# Side-chain substitutions in a minibinder against a Comamonadaceae copper-binding protein

The starting design is a 66-residue minibinder that lays two helices across strands and loops of its target, a copper-binding protein from Comamonadaceae.

Target sequence: MKTGLPSRWAMVMLSMTLVACGESPLPNTTSVSAPTVQALKDAPVMSIALQEVVDTYVLGGTRTDLQRETMTAKLIGSVVVWRFKVYDIAKEDGRYRVVSDLMNGSQPEAVGKLTVVAFVTPNDEQDIQTLLKLTTGSEITVRGKVDGITLRTAIVLSPAELIH

Starting binder: SEERKRIVKEAEEKFEEFIKNRAAENEGKMSEKEINRLLMLAEEAFNKIKAGGKAEEIFEDFKSKL

The predicted pose of the binder on its target:
């Protein structure tokens, strides 16, 4: 029974948003896209390297729980600008779920891998055409708000926008 | 509730340890697609637990899909 794969991902997003976010209305409407993306454009950008975040959370690495707690306290809710290679893109509920290639920790002990999962809202038709042309291995740059880190295996950006 | 938070934390640690051990046991033997499938299934299962599902049952169901 695998007919609902896009809706399974949407349910995961909706569940996490409703439970973790605490926002009053459902976030999957058209009006949510517009105000949320505008707030993203107004926020200062945290200049932390993606690889530093990967090294902090990767399973089996040498970072401590305290180091992860410290990173989480400053990372969650912050806006970042990151460049990464695309593994997959799916259209979900008016947004594009972009998954990065798996990223390795830089430490030899790190056996786990991380991805970025960015929920990209296109700003215009040019963004849509760019997203439609991307393939596995393409590089993109996104500006996004760090919504969470899941099981030390995924860094979730929601909302996010494409940077050209 | 505090008990619910403890259940979720314990589940999180259990998923993390399982993923770490599977990665270590299969170093170099899992394709990117297989790794992404593992992570997707783990995320789905953990989200069900966070939403109030029974952790033991959901974890066993997750393992059965691998």

On binder helix 1, F15, E16, I19 and K20 cover a patch formed by target L59, G60, L151, R152 and T153, while A23 and A24 rest on target V111. On helix 2, E32, I35 and N36 face target Y87, L102 and K113. Further along, binder L39, E43 and F46 meet target T153, T150 and L151, respectively.

All structures and outcomes here are computational predictions, and none has been checked at the bench. Residues belong to the binder unless I mark them as the target's.

1. Binding-wise, the F46→M variant is predicted to be severely impaired relative to the start. F46 on helix 2 lies against target L151, a loop leucine that F15 also touches. The methionine variant cannot be placed reliably on the target, so there are no new contacts to compare. A flexible chain is presumably a poor stand-in for a broad, rigid ring, even though both are hydrophobic. F46 stays.

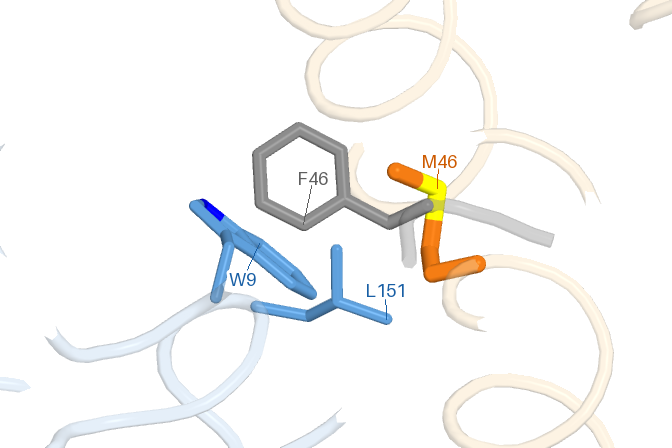
F46→M near target W9 and L151, with the old side chain in gray, the new one in orange and target residues in blue. Throughout, dashed lines are the polar contacts of just the one model drawn; the text goes by what most predictions agree on, which may be fewer bonds.

2. Here's the takeaway for E32→Q: predicted binding holds steady. E32 rests on target Y87 and L102, with its negative charge close to that of target D101. Glutamine keeps the packing and replaces the like-charge pairing with a hydrogen bond. That sounds attractive, but neutralizing a side chain of this length apparently achieves little, and the starting design stands.

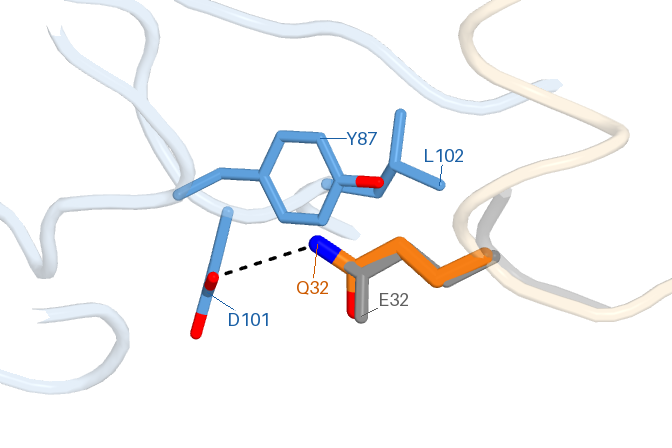
E32→Q beside target Y87, D101 and L102.

3. Introducing E32→D into the binder raises its predicted affinity for the target. Aspartate keeps the charge but is one methylene shorter. It still touches target L102, while leaving target Y87 and no longer sitting close to target D101. Elsewhere, K20 loses target G60. Since glutamine did not help, I infer that a compact side chain matters more here than a neutral one. D32 is carried forward.

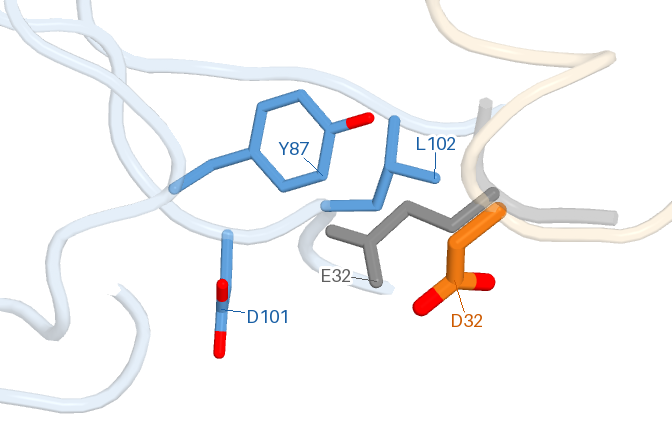
E32→D with target Y87, D101 and L102.

4. Versus the best design so far, the N36→H variant is predicted to be the stronger binder. One helical turn beyond D32, the asparagine now touches target Y87 and L102. Histidine keeps both and adds target D101. Its larger, polar ring plausibly covers more of this mixed aromatic, aliphatic and acidic surface. H36 joins D32 in the design.

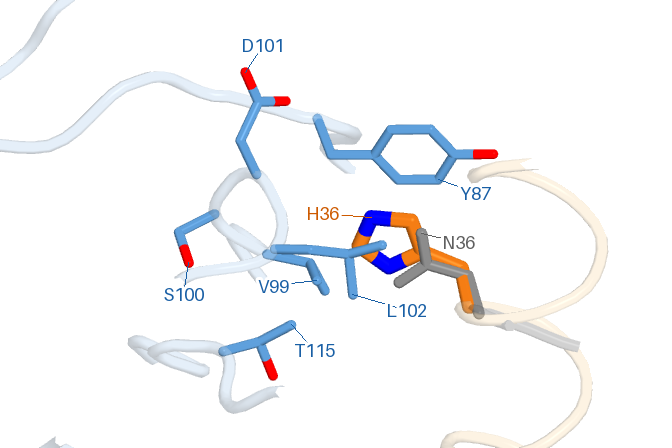
N36→H among target Y87, V99, S100, D101, L102 and T115.

5. E16→Q together with I49→V is expected to make no real difference to binding. On helix 1, glutamine reaches the same target residues as glutamate: L59, L151 and R152. Position 49 on helix 2 has no consistent target contact with either side chain. Meanwhile, E43 trades the salt bridge it currently makes with target R97 for a hydrogen bond to target T153. Neither substitution is kept.

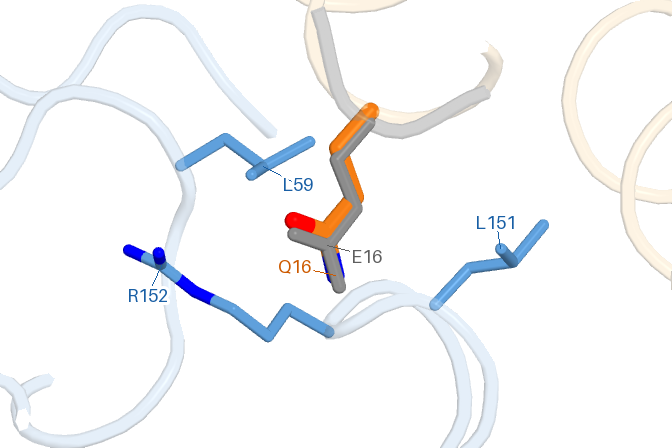
E16→Q against target L59, L151 and R152.

6. If E16→Q and F46→Y are made, the binder is predicted to bind about equally well. Q16 again preserves the glutamate's packing, and E43 makes the same exchange of partners. Tyrosine stays on target L151 and also reaches target T150. Set beside the methionine result, this suggests that the aromatic ring is what counts at 46, with room for a hydroxyl. The design retains E16 and F46.

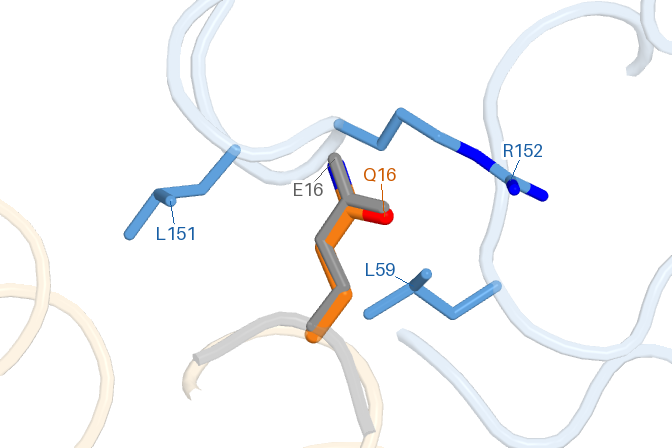
The E16→Q half of the pair, with target L59, L151 and R152.

7. Binding-wise, the H36→V variant is modelled as impaired. Valine holds on to target Y87 and L102 but loses target D101, leaving the same partners that asparagine had. A short, branched side chain probably cannot span enough of this patch, and valine is also a modest helix former. H36 remains.

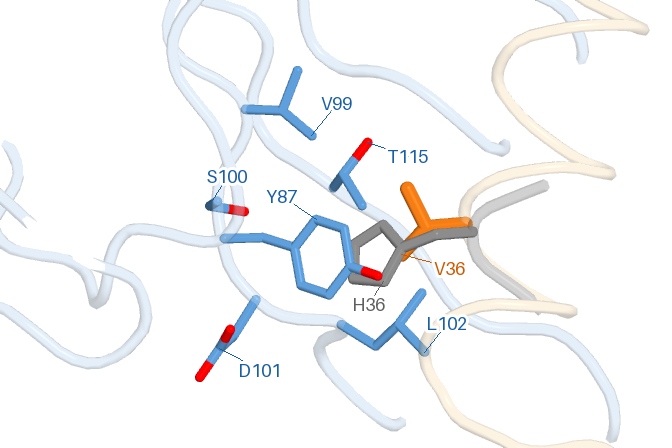
H36→V facing target Y87, V99, S100, D101, L102 and T115.

8. Here's the takeaway for A23→L plus E43→I: predicted binding improves. On helix 1, position 23 moves its contact from target V111 to target G112, and A24 settles back onto target V111. On helix 2, isoleucine keeps the contact with target T150 but gives up the salt bridge to target R97. Larger nonpolar surfaces may more than repay that loss, although the gain cannot be assigned to either substitution alone. Both are carried forward.

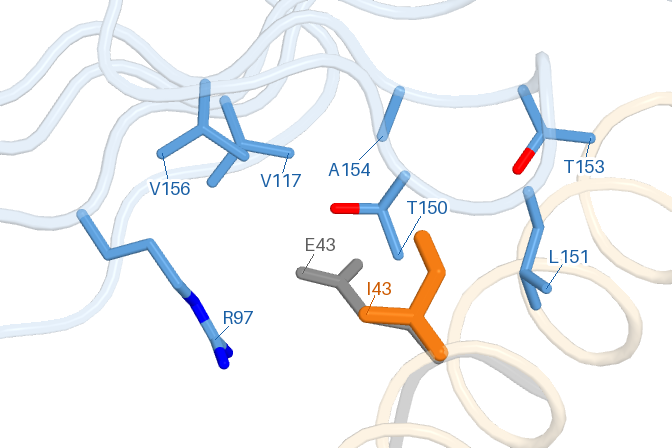
E43→I amid target R97, V117, T150, L151, T153, A154 and V156.

9. Introducing E16→D lowers the binder's computed affinity. Glutamate stretches across target L59, L151 and R152, whereas aspartate reaches only the first of these. A24 also comes off target V111. The charge is unchanged, so lost reach is the likely cause: the same shortening that helped at position 32 is costly where a side chain spans two loops. E16 stays.

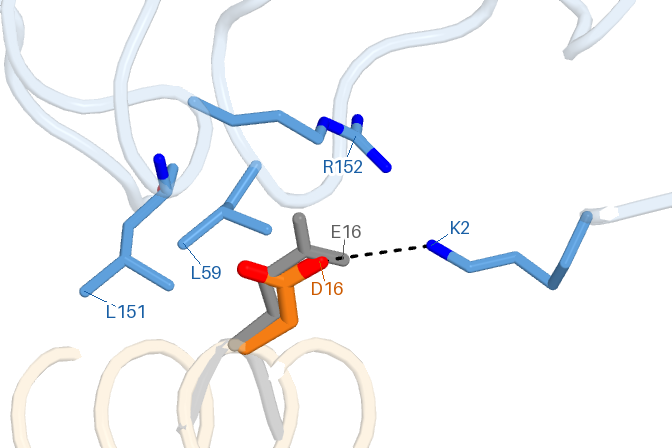
E16→D with target K2, L59, L151 and R152, the old binder superimposed on the new pose.

10. Versus the best design so far, the variant with F15→P and F46→L is predicted to be a far weaker binder. Both phenylalanines normally press on target L151, one from each helix, and without them no dependable binding arrangement emerges. Proline probably disrupts helix 1, while leucine removes the ring at 46. Their shares of the damage cannot be separated, and both are dropped.

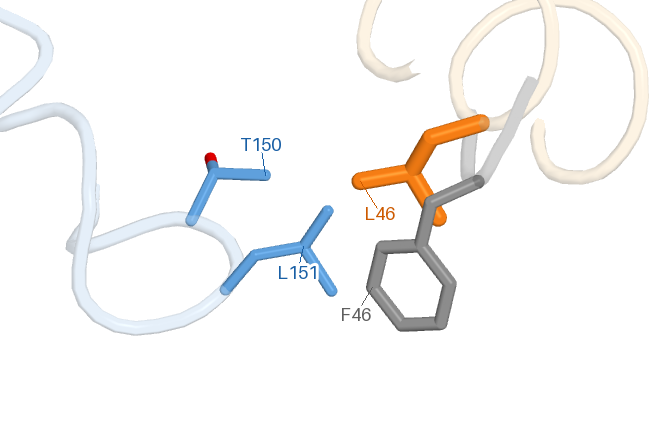
F46→L near target T150 and L151, with the variant overlaid on the earlier design's pose.

11. D32→P probably makes no difference to modelled binding. Aspartate sits against target L102, which proline only grazes. Close packing here therefore seems dispensable, consistent with a preference for compact residues. Position 32 also lies near the start of helix 2, where proline is usually easier to accommodate than in mid-helix. D32 is retained.

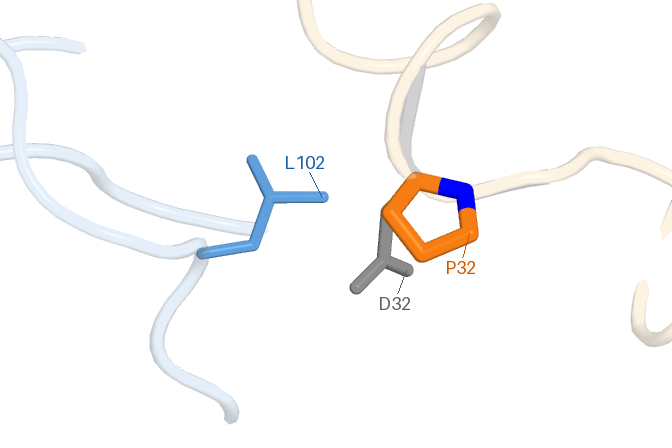
D32→P next to target L102.

12. If I19→L and H36→M are made, the binder is expected to bind about as well as before. Position 19 exchanges target L59 and T153 for target L151, and L23 loses target G112. Methionine at 36 keeps target Y87 and L102, drops target D101 and gains target V99 and T115. A long side chain may thus be another way to cover that patch, though a gain at one position could be masking a loss at the other. Neither is adopted.

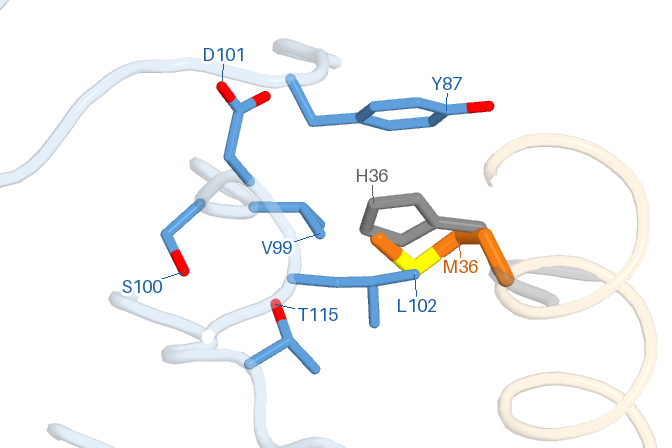
H36→M surrounded by target Y87, V99, S100, D101, L102 and T115.

13. Binding-wise, the variant combining E16→A and D32→L is predicted to be impaired. Alanine only brushes target L59 and L151 and misses target R152, while A24 loses target V111. Leucine at 32 touches target L102, as aspartate did. The lost reach at 16 echoes E16→D, but extra bulk at 32 could contribute too. Both substitutions are left behind.

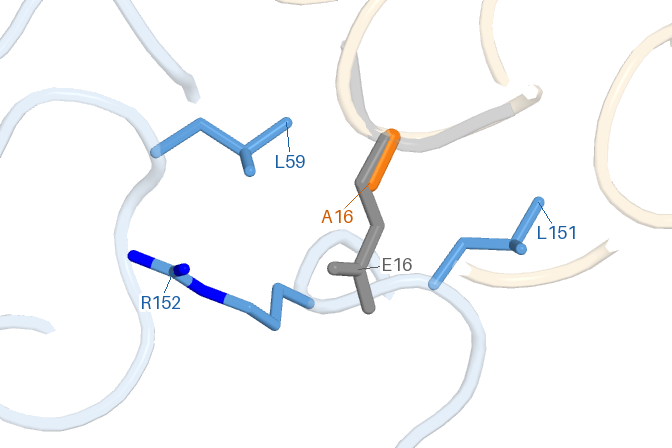
E16→A alongside target L59, L151 and R152.

14. Here's the takeaway for E12→R with A24→M: computed binding holds steady. On helix 1, E12 hardly reaches target L151, while the longer arginine lies against it. Further along, methionine makes only glancing contact with target V111, where the smaller alanine sat closely. These changes may cancel, or both may be minor. The best design so far is unchanged.

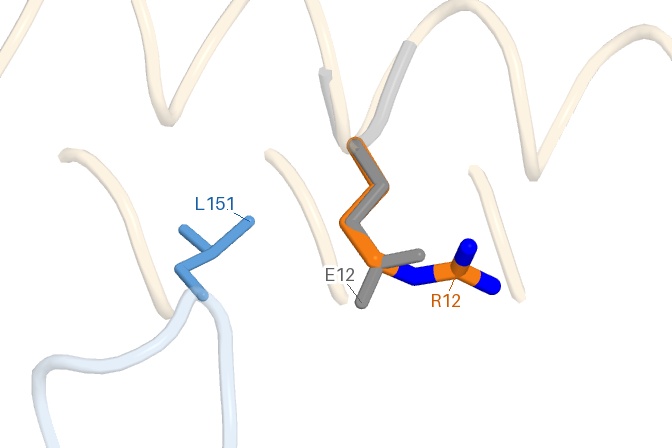
E12→R beside target L151.

15. Introducing A24→S leaves the predicted affinity about where it was. Serine rests on target V111 just as alanine does. The two are close in size, and the added hydroxyl appears to bring neither a useful interaction nor a penalty at this loop. A24 stays.

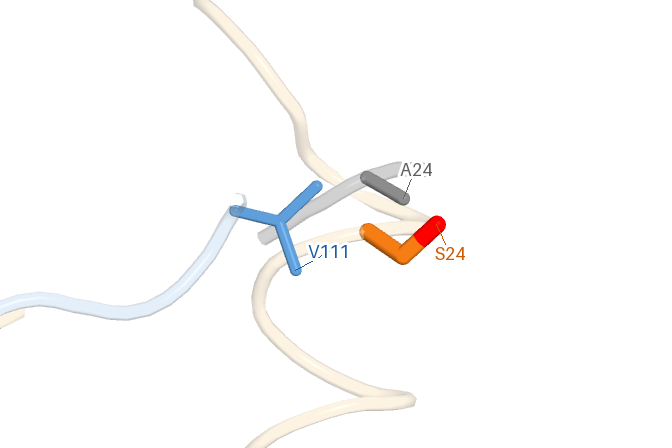
A24→S next to target V111.

16. Versus the best design so far, the I43→F variant is modelled as an equally good binder. Isoleucine touches target T150, and phenylalanine extends that to target V117, A154 and V156. Elsewhere, L39 gains target K113, M40 gains target V99, and E44 forms a salt bridge with target R97. The contacts do not explain why this broader interface brings no benefit. I43 is kept.

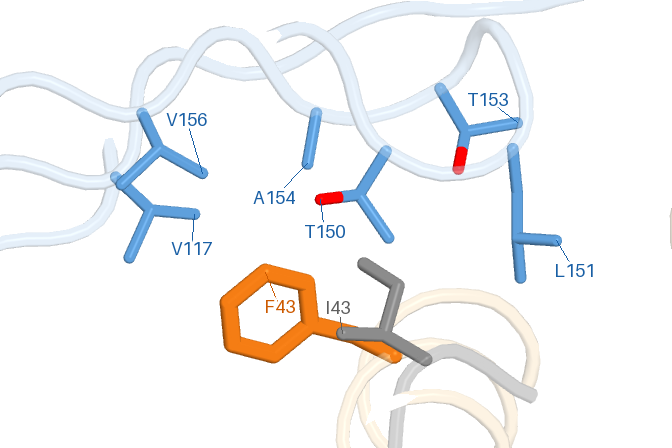
I43→F among target V117, T150, L151, T153, A154 and V156.

17. I35→L combined with A42→R is predicted to impair binding severely. On helix 2, leucine keeps isoleucine's contacts with target L102 and K113. A42 scarcely meets target L151, whereas arginine lies against it and hydrogen-bonds to its backbone and to target T153. However, the whole binder shifts. E12, L39 and I43 pick up target L151, L102 and T153, respectively, but E16 loses target L151 and I19 loses target L59 and T153. I suspect the bulky arginine levers the binder out of position, though this pair cannot establish that. Neither substitution is kept.

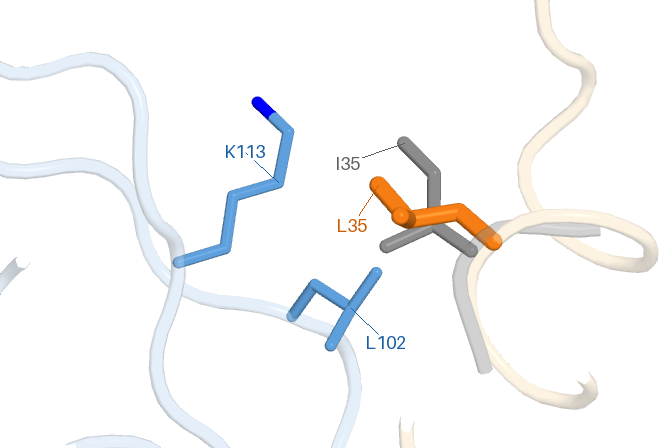
I35→L against target L102 and K113.

18. If A42→P is made, the binder is expected to bind the target worse. Both residues only skim target L151. E12 even gains contact with that leucine, and L39 with target K113 and L114, so the contacts offer no clear explanation. A likely cause is backbone strain, since proline lacks the amide hydrogen needed in the middle of helix 2. A42 remains.

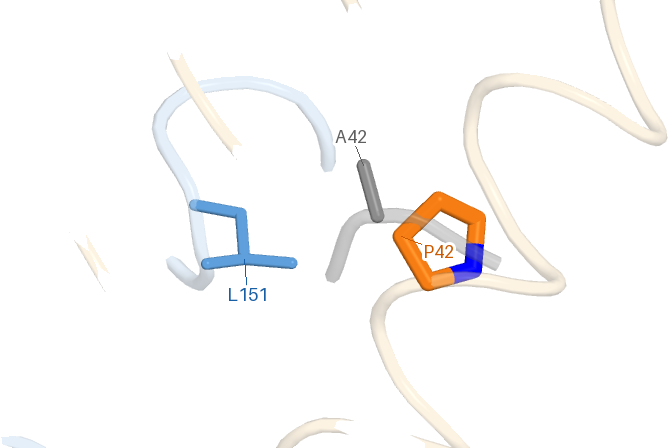
A42→P near target L151.

19. E16→Q on its own probably makes no difference to predicted binding. Glutamine matches glutamate's length and keeps target L59, L151 and R152. Removing the charge is tolerated, whereas shortening the chain to aspartate is costly, so reach appears to be the requirement even beside a target arginine. E16 is retained.

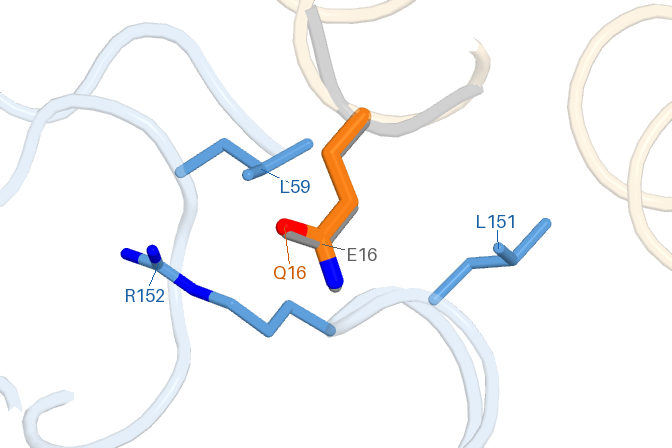
E16→Q alone, with target L59, L151 and R152.

The best design overall carries A23→L, E32→D, N36→H and E43→I. It is predicted to bind far better than the start, and its interface is modelled with confidence.

Final binder: SEERKRIVKEAEEKFEEFIKNRLAENEGKMSDKEIHRLLMLAIEAFNKIKAGGKAEEIFEDFKSKL

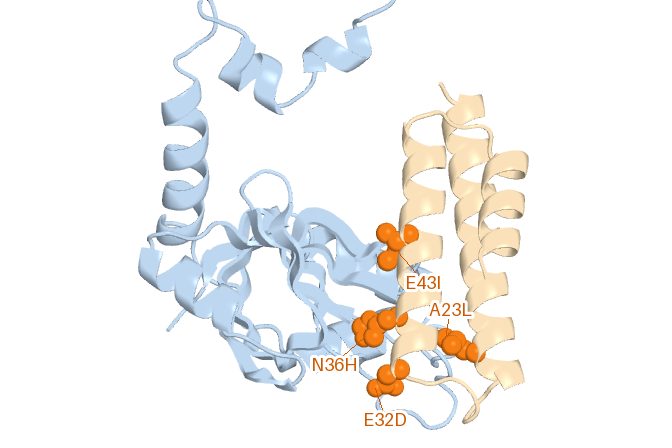
The whole final complex, with the target in pale blue, the binder in pale orange and side chains that differ from the start as orange spheres.

So what does this target want? The predictions favor a binder that surrounds target L151 with F15, an aromatic ring at 46, and a side chain at 16 long enough to span from target L59 to target R152, either glutamate or glutamine. Aliphatic I19 and L39 cover target T153, and I35 lies on target L102 and K113. Near target Y87 and D101, the preference is for a compact residue at 32 and one with more reach, such as histidine, at 36. Nonpolar L23 and I43 are favored as a pair, and alanine or serine at 24 maintains contact with target V111.

The predictions argue against losing the ring at 46, shortening 16 or 36, and putting proline in mid-helix. Alanine remains the safest choice at 42. Extra contacts or hydrogen bonds alone do not ensure stronger predicted binding, so check whether they displace the packing already there.